User: The target is a DUF3783 domain-containing protein from Bacillota.

Target sequence: MNAKLIIYRKEKIQNYESLKQLCLLMNIEIILLNEQMTQNKVKDILNKKIKKTKKNNLEAAVVVFSNVASLQMDQILSKLKNNSTLCLKAVVTATNYNWTFEKLVLHLLEEYQKNK

Starting minibinder: MSEEELRRLIEEAKKRIFEELKDEVGKKYGISDEEIKEILERAGKKAEEFHHRYEVGGDPKDYIYELVKNIFKEELAKVVREKKKKQ

Folding the sequences together gives this model.
């Protein structure tokens, strides 16, 4: 399976261009989401079967790793560490693979607020 | 996630990975159960350090398991490579 990175709200990621070049070098495919794609299931996004859904502006940048090796994740996460706006990070799992992207993001926001 | 919960999930992941992979790894590479456990201990420590450096969220049970498993495979490859060099 190919390594993929789902990115929502790239404009809130300061190092996005550097991240994009790193992913290109590492053969990691970037899948960009906008506000009309957030109710697609993670599995459908990963298979490029994305449909236009109800507009929903989620309040954070989000980066989701699919099949990315830990050393590659380390390099990517280093570029996200000092981002000036909130950037939520997750890994695709058997559980969240079947969730909508919106459900995943709401779960991450809840987790973030608990740990704040 | 609390420090206690993180360590519990890492211990669960190590046990699960050991039971899932010990026979395959032992047969394929001739590596003892004790050596596999040593590799898993290193993987668990690196997973804990990785988590502390970054704010990666999601489903803690599944995420921690995948992280420990990926690091285990990376550490195992190093051990296998070192054994071949000394032959």
């Amino acid at each position: 399976m190919n390594a993929k990175l789902i990115i929502y709200r790239k404009e809130k990621i300061q190092n996005y261009e550097s991240l994009k070049q790193l992913c290109l070098l590492m053969n990691i495919e970037i899948i960009l989401l906008n506000e009309q794609m957030t109710q697609n299931k993670v599995k459908d996004i990963l298979n490029k079967k994305i449909k236009k859904t109800k507009k929903n502006n989620l309040e954070a940048a989000v980066v989701v790793f699919s099949n990315v090796a830990s050393l590659q994740m380390d390099q990517i996460l280093s570029k996200l560490k000092n981002n000036s706006t909130l950037c939520l990070k997750a890994v695709v799992t058997a559980t969240n693979y079947n969730w909508t992207f919106e459900k995943l993001v709401l779960h991450l926001l809840e987790e973030y607020q608990k740990n704040k | 996630m609390s420090e206690e919960e993180l360590r519990r999930l890492i211990e669960e992941a190590k046990k699960r990975i050991f039971e899932e992979l010990k026979d395959e790894v032992g047969k394929k590479y001739g590596i003892s159960d004790e050596e596999i456990k040593e590799i898993l201990e290193r993987a668990g420590k690196k997973a804990e350090e990785f988590h502390h450096r970054y704010e990666v969220g999601g489903d803690p049970k599944d995420y921690i398991y995948e992280l420990v498993k990926n690091i285990f495979k990376e550490e195992l490859a190093k051990v296998v490579r070192e054994k071949k060099k000394k032959q």

Advisor: All structures and binding outcomes here are predictions, with no experiment behind them.

User: How does p.Glu74Asp in the binder affect the thermodynamic favourability of binding?

Advisor: It is predicted to be essentially unaffected. Neither design has a reliably modelled binding position, so there are no contacts to compare. The starting design remains the running best.

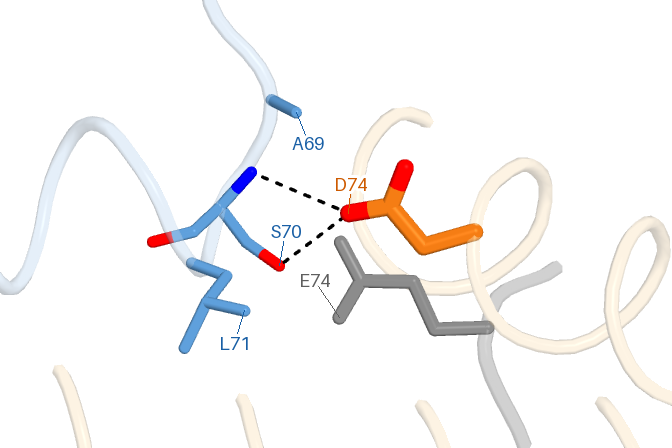
Binder p.Glu74Asp near target Ala69, Ser70 and Leu71, with the old side chain gray, the new one orange and target residues blue. In every panel, a dashed line is a polar contact in that particular model; the description keeps to bonds found in a majority of the models.

User: Would p.Ile71Thr be a gain or a loss for binding?

Advisor: A predicted gain. The binder now docks in a defined way, with its Thr71 hydrogen bonding to the backbone and side chain of target Ser70. Threonine keeps isoleucine's branching but adds a hydroxyl, which probably anchors helix 3. This mutant becomes the running best.

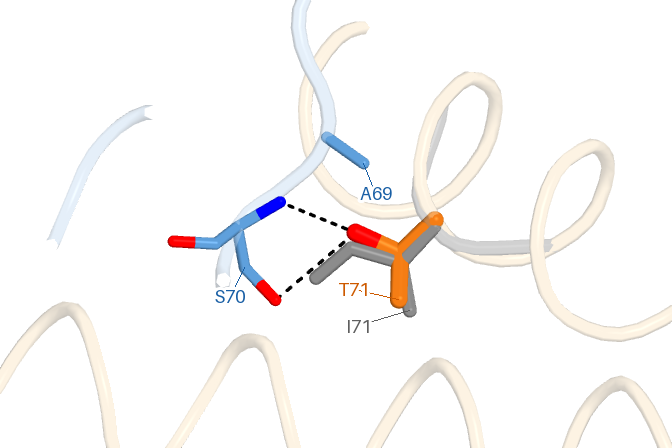
Binder p.Ile71Thr near target Ala69 and Ser70, with the earlier binder superposed on the mutant.

User: Does p.Glu66Leu disrupt the binder's association with the target?

Advisor: Yes, predicted association is severely disrupted. Binder Glu66 lies against target Val91 and Thr93, whereas the leucine mutant cannot be placed reliably. This partly polar site seems to want something a nonpolar side chain cannot supply, so glutamate stays.

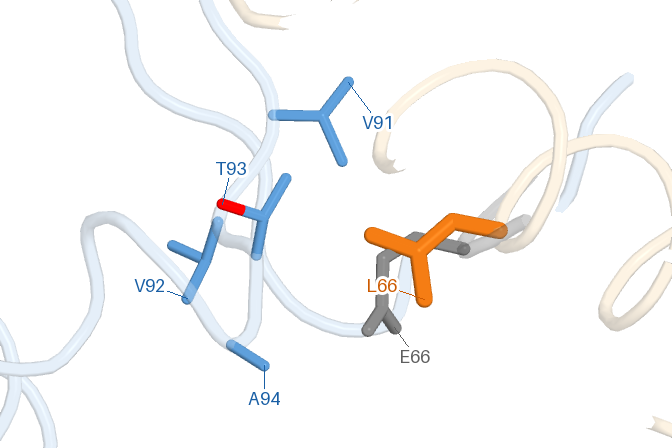
Binder p.Glu66Leu near target Val91, Val92, Thr93 and Ala94.

User: What does p.Arg53Lys + p.Lys73Glu do to the favourability of binding?

Advisor: It goes down in the prediction. Binder Lys53 preserves arginine's salt bridge to target Asp74 and also rests against it, while binder Glu73 loses lysine's faint contact with target Asn67. These small differences do not explain the decline, and the pair is dropped.

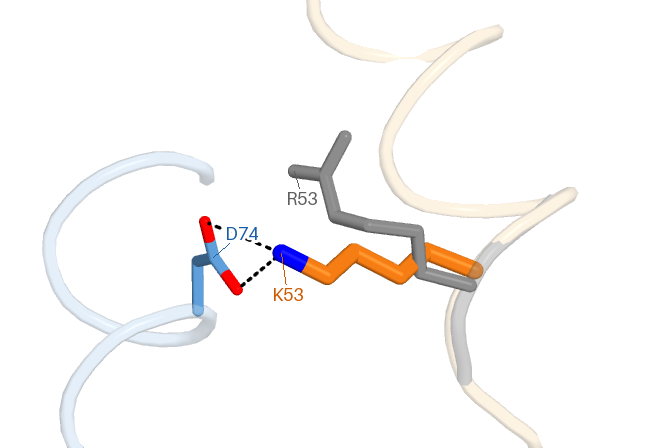
Binder p.Arg53Lys beside target Asp74.

User: Is p.Asp62Ser + p.Tyr63Leu a gain or a loss?

Advisor: A predicted loss. In the running best, Asp62 touches target Thr93 and hydrogen bonds to target Thr95, while Tyr63 leans on target Val91. The mutant has no dependable docking. Removing the carboxylate, the ring or both could be responsible, and neither substitution is kept.

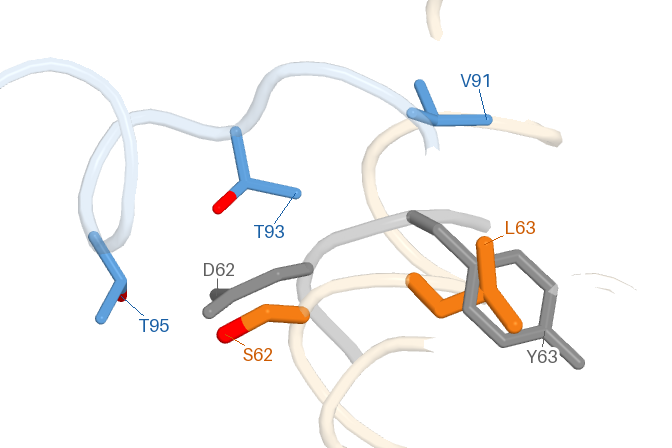
Binder p.Asp62Ser + p.Tyr63Leu near target Val91, Thr93 and Thr95.

User: Does p.Phe50Arg + p.Tyr54Leu disrupt association?

Advisor: Yes, modelled association is disrupted. Binder Phe50 covers target Ser70, Met73, Asp74 and Leu77, and binder Tyr54 hydrogen bonds to target Asp74 and touches Leu77. Without these loop aromatics, the placement becomes uncertain. Arginine may suit the partly greasy patch poorly, but its effect is not isolated. Both aromatics stay.

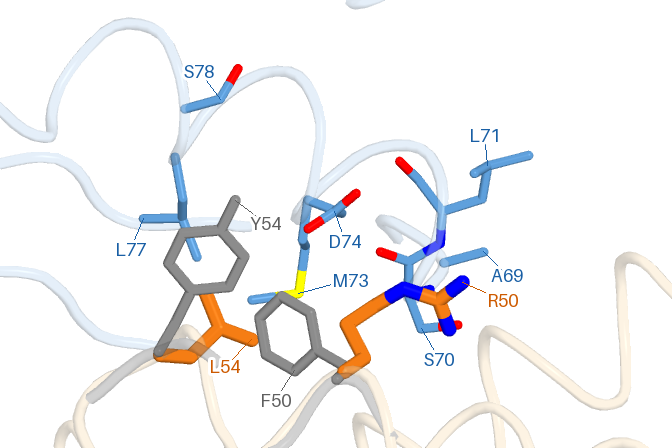
Binder p.Phe50Arg + p.Tyr54Leu, superposed on the earlier pose, near target Ser70, Met73, Asp74 and Leu77.

User: How is the favourability of binding affected by p.Glu55Pro + p.Asp62Glu + p.Thr71Ile?

Advisor: It is predicted to fall sharply. Beforehand, binder Glu55 grazes target Lys89, binder Asp62 meets target Thr93 and Thr95, and binder Thr71 bonds to target Ser70. Afterwards, no arrangement is convincing. Undoing the helpful threonine is a likely cause, though proline could also strain the loop. The mutant is discarded.

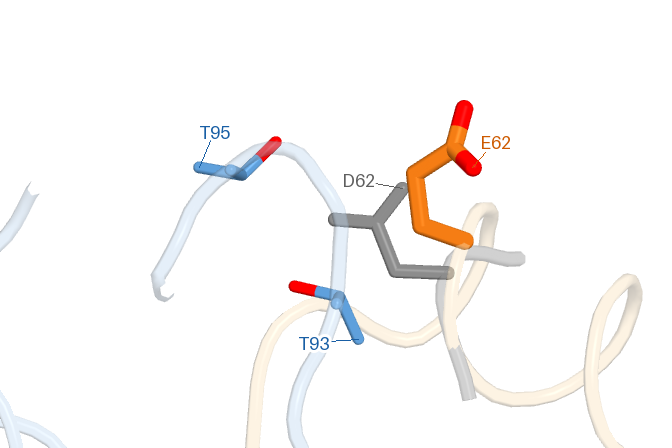
Binder p.Asp62Glu near target Thr93 and Thr95.

User: Would p.Arg53Gln be a gain or a loss?

Advisor: A loss, as computed. Neutral glutamine cannot reproduce the salt bridge from binder Arg53 to target Asp74, and the docking becomes unreliable. That charge pair appears useful in this version of the loop, so arginine is retained.

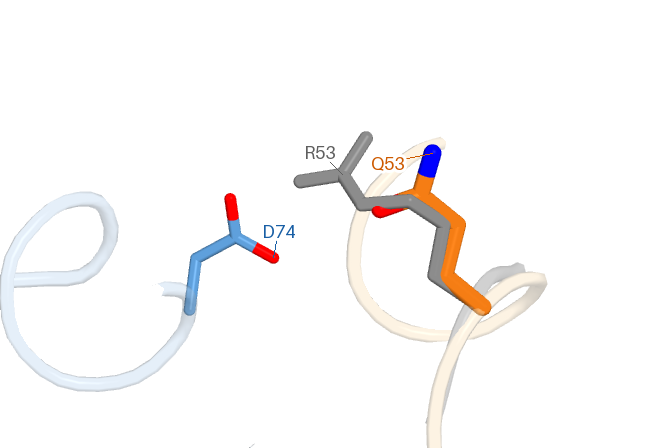
Binder p.Arg53Gln beside target Asp74.

User: Does p.Asn70Leu disrupt association?

Advisor: Yes, association is expected to weaken. Binder Asn70 sits against target Asn67 and Val68, while the mutant has no well-defined position. A bulkier, nonpolar side chain may fit badly against this target loop. The running best is unchanged.

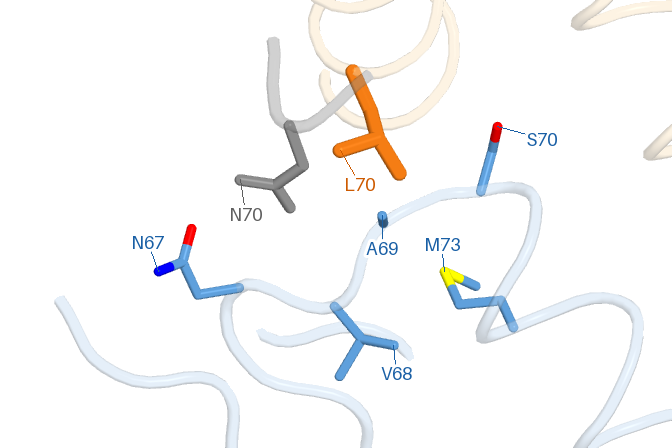
Binder p.Asn70Leu near target Asn67, Val68 and Ala69.

User: How does p.Lys46Trp + p.Tyr63Lys + p.Asn70Ser affect the favourability of binding?

Advisor: It stays about the same in the prediction. Binder Trp46 rests on target Leu71, where lysine only brushes target Ser70. Binder Lys63 maintains contact with target Val91, and binder Ser70 merely skims target Asn67, Val68 and Ala69.

Elsewhere, binder Gly57 gains a backbone hydrogen bond with target Val91, but binder Gly58 loses its bond to target Glu111 and binder Phe50 leaves target Asp74. These effects may cancel, and nothing is carried forward.

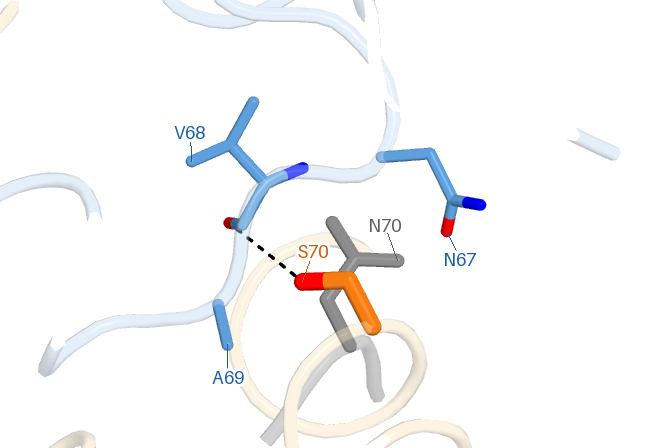
Binder p.Asn70Ser near target Asn67, Val68 and Ala69.

User: Is p.Tyr63Ile a gain or a loss for binding?

Advisor: A large predicted gain, which the contacts do not explain. Binder Ile63 touches target Val91 less than tyrosine does, and binder Tyr54 loses its hydrogen bonding to target Asp74. Perhaps the smaller side chain lets helix 3 settle better. This mutant is the new running best.

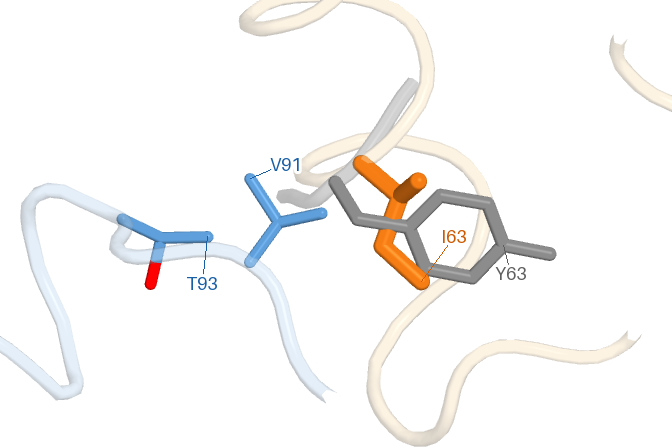
Binder p.Tyr63Ile near target Val91 and Thr93.

User: Does p.Tyr54Asn + p.Glu55Lys + p.Glu66Lys disrupt association?

Advisor: Yes, predicted association suffers greatly. Binder Asn54 keeps target Leu77, loses Ser78 and gains a hydrogen bond to Asp74. Binder Lys55 still grazes target Lys89, now with a like charge, and binder Lys66 keeps target Thr93 but loses Val91. Either charge reversal could be costly, though neither is tested alone. The set is rejected.

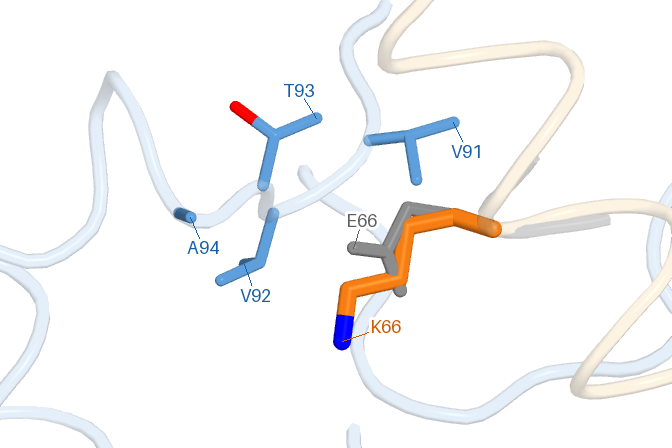
Binder p.Glu66Lys near target Val91, Val92, Thr93 and Ala94.

User: What happens to the favourability of binding with p.Tyr54Glu + p.Glu55Met?

Advisor: It is predicted to go up. Binder Glu54 gives up tyrosine's contacts with target Leu77 and Ser78. However, where binder Glu55 hardly reaches target Lys89, Met55 nestles among target Leu77, Leu80, Lys81 and Lys89. Binder His52 also gains a hydrogen bond to target Asp74.

Flexible, nonpolar methionine plausibly suits these leucines and the lysines' hydrocarbon stems, although the credit cannot be divided. Both substitutions enter the running best.

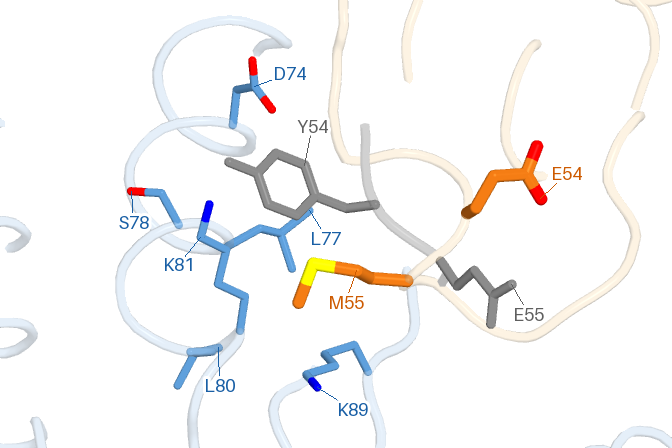
Binder p.Tyr54Glu + p.Glu55Met near target Leu77, Ser78, Leu80, Lys81 and Lys89.

User: Would p.Glu66Asp be a gain or a loss?

Advisor: A large computed loss. Binder Glu66 lies snugly on target Val91 and Thr93, but Asp66 only skims that stretch. Since the charge is the same and the side chain one carbon shorter, reach appears to matter. Glutamate stays.

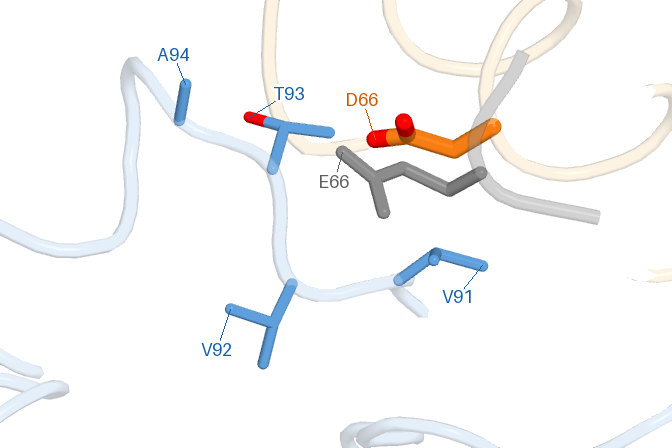
Binder p.Glu66Asp near target Val91, Val92, Thr93 and Ala94.

User: Does p.Lys46Pro + p.Gly58Ala + p.Glu74Trp disrupt association?

Advisor: Yes, modelled association is badly disrupted, and the binder shifts. Its Pro46 meets target Leu71 instead of brushing Ser70, and its Trp74 adds target Gln72 to the Ala69 contact. Binder Ala58 exchanges glycine's backbone bond to target Glu111 for glancing contacts with target Thr93 and His107. Binder Phe50 loses its packing against target Asp74, and binder His52 its hydrogen bonding there.

Proline may distort helix 2, or alanine may restrict the loop, but the cause is unresolved. None is kept.

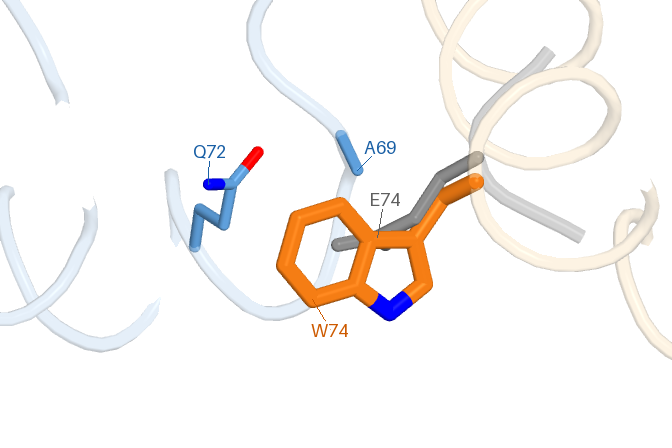
Binder p.Glu74Trp near target Ala69 and Gln72.

User: How does p.Asp62Glu + p.Lys73Gln + p.Glu74Asp affect the favourability of binding?

Advisor: It rises in the prediction. Binder Glu62 keeps target Thr93 and hydrogen bonds to Thr95, a bond aspartate no longer makes in the running best. Binder Gln73 rests on target Met1 rather than grazing Asn67, and binder Asp74 stays on target Ala69. The backbone of binder Lys46 also gains a bond to target Ser70.

Glutamate's extra reach may help, but the substitutions are judged together, and all join the running best.

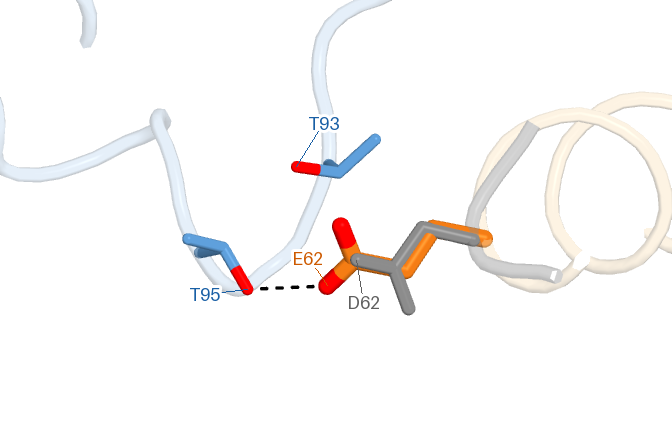
Binder p.Asp62Glu near target Thr93 and Thr95.

User: Is p.Asn70Gly a gain or a loss?

Advisor: Neither one, by prediction. Asparagine's packing on target Asn67 and Val68 fades to light contact. Binder Phe50 moves from target Met73 to Ser70 and Leu71, binder His52 picks up target Met73, and binder Lys46 loses its bond to target Ser70 and its packing on Leu71. The rearrangement seems to balance out, and the running best keeps asparagine.

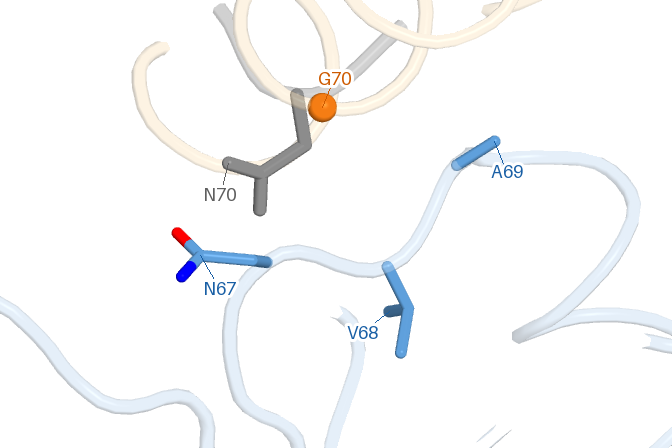
Binder p.Asn70Gly near target Asn67, Val68 and Ala69.

User: Does p.Phe50Ser + p.Glu66Asn disrupt association?

Advisor: Yes, predicted association is heavily disrupted. Binder Phe50 covers target Met73, Asp74 and Leu77, and binder Glu66 covers target Val91 and Thr93. With both shortened, no trustworthy docking remains. Lost packing at either site could account for this, and the mutant is dropped.

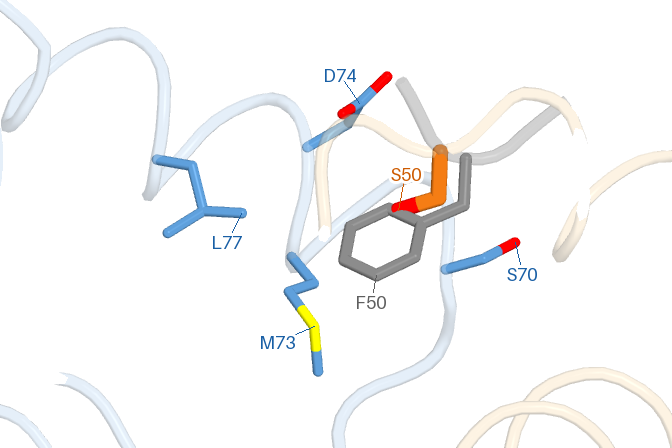
Binder p.Phe50Ser near target Ser70, Met73, Asp74 and Leu77.

User: Which design is best overall?

Advisor: The one carrying p.Tyr54Glu + p.Glu55Met + p.Asp62Glu + p.Tyr63Ile + p.Ile71Thr + p.Lys73Gln + p.Glu74Asp. It is predicted to bind far better than the start, with a confidently modelled interface.

Its sequence: MSEEELRRLIEEAKKRIFEELKDEVGKKYGISDEEIKEILERAGKKAEEFHHREMVGGDPKEIIYELVKNTFQDELAKVVREKKKKQ

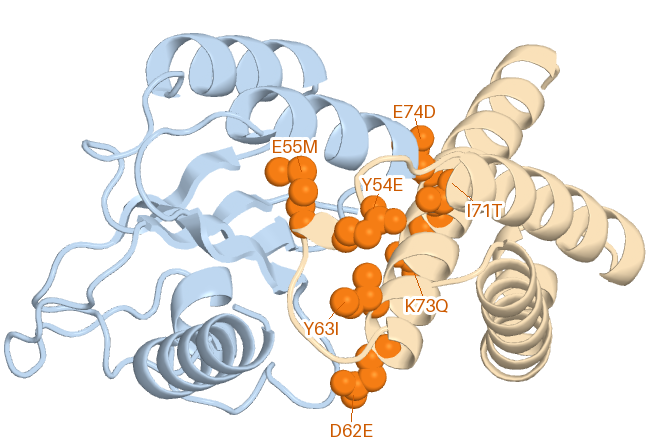
The whole final complex, with the target pale blue, the binder pale orange and side chains that differ from the start as orange spheres.

User: What does this target want from a binder?

Advisor: The predictions favour a binder loop that lays nonpolar side chains, here Phe50, Met55 and Val56, over the target's Met73, Leu77 and Leu80 patch. Hydrogen bonds surround it: binder His51 and His52 engage target Asp74, while the backbones of binder Gly57 and Gly58 engage target Lys89 and Glu111, respectively.

On binder helix 3, they favour a small hydroxyl-bearing residue, Thr71, facing target Ser70, and a long acidic one, Glu66, across target Val91 and Thr93. Isoleucine is preferred to tyrosine at binder position 63. Binder Glu62 reaches target Thr95, though it, like binder Met55, is supported only in combination.

They argue against shortening Glu66 or making it nonpolar, and against leucine at binder position 70, where small residues are tolerated. Neutralising binder Arg53 is also unfavourable where tested, although its salt bridge is absent from the final interface. Replacing binder Phe50 or Gly58, or introducing proline at 46 or 55, occurs only in poorer combined mutants, so these are best avoided even though their individual costs are unknown.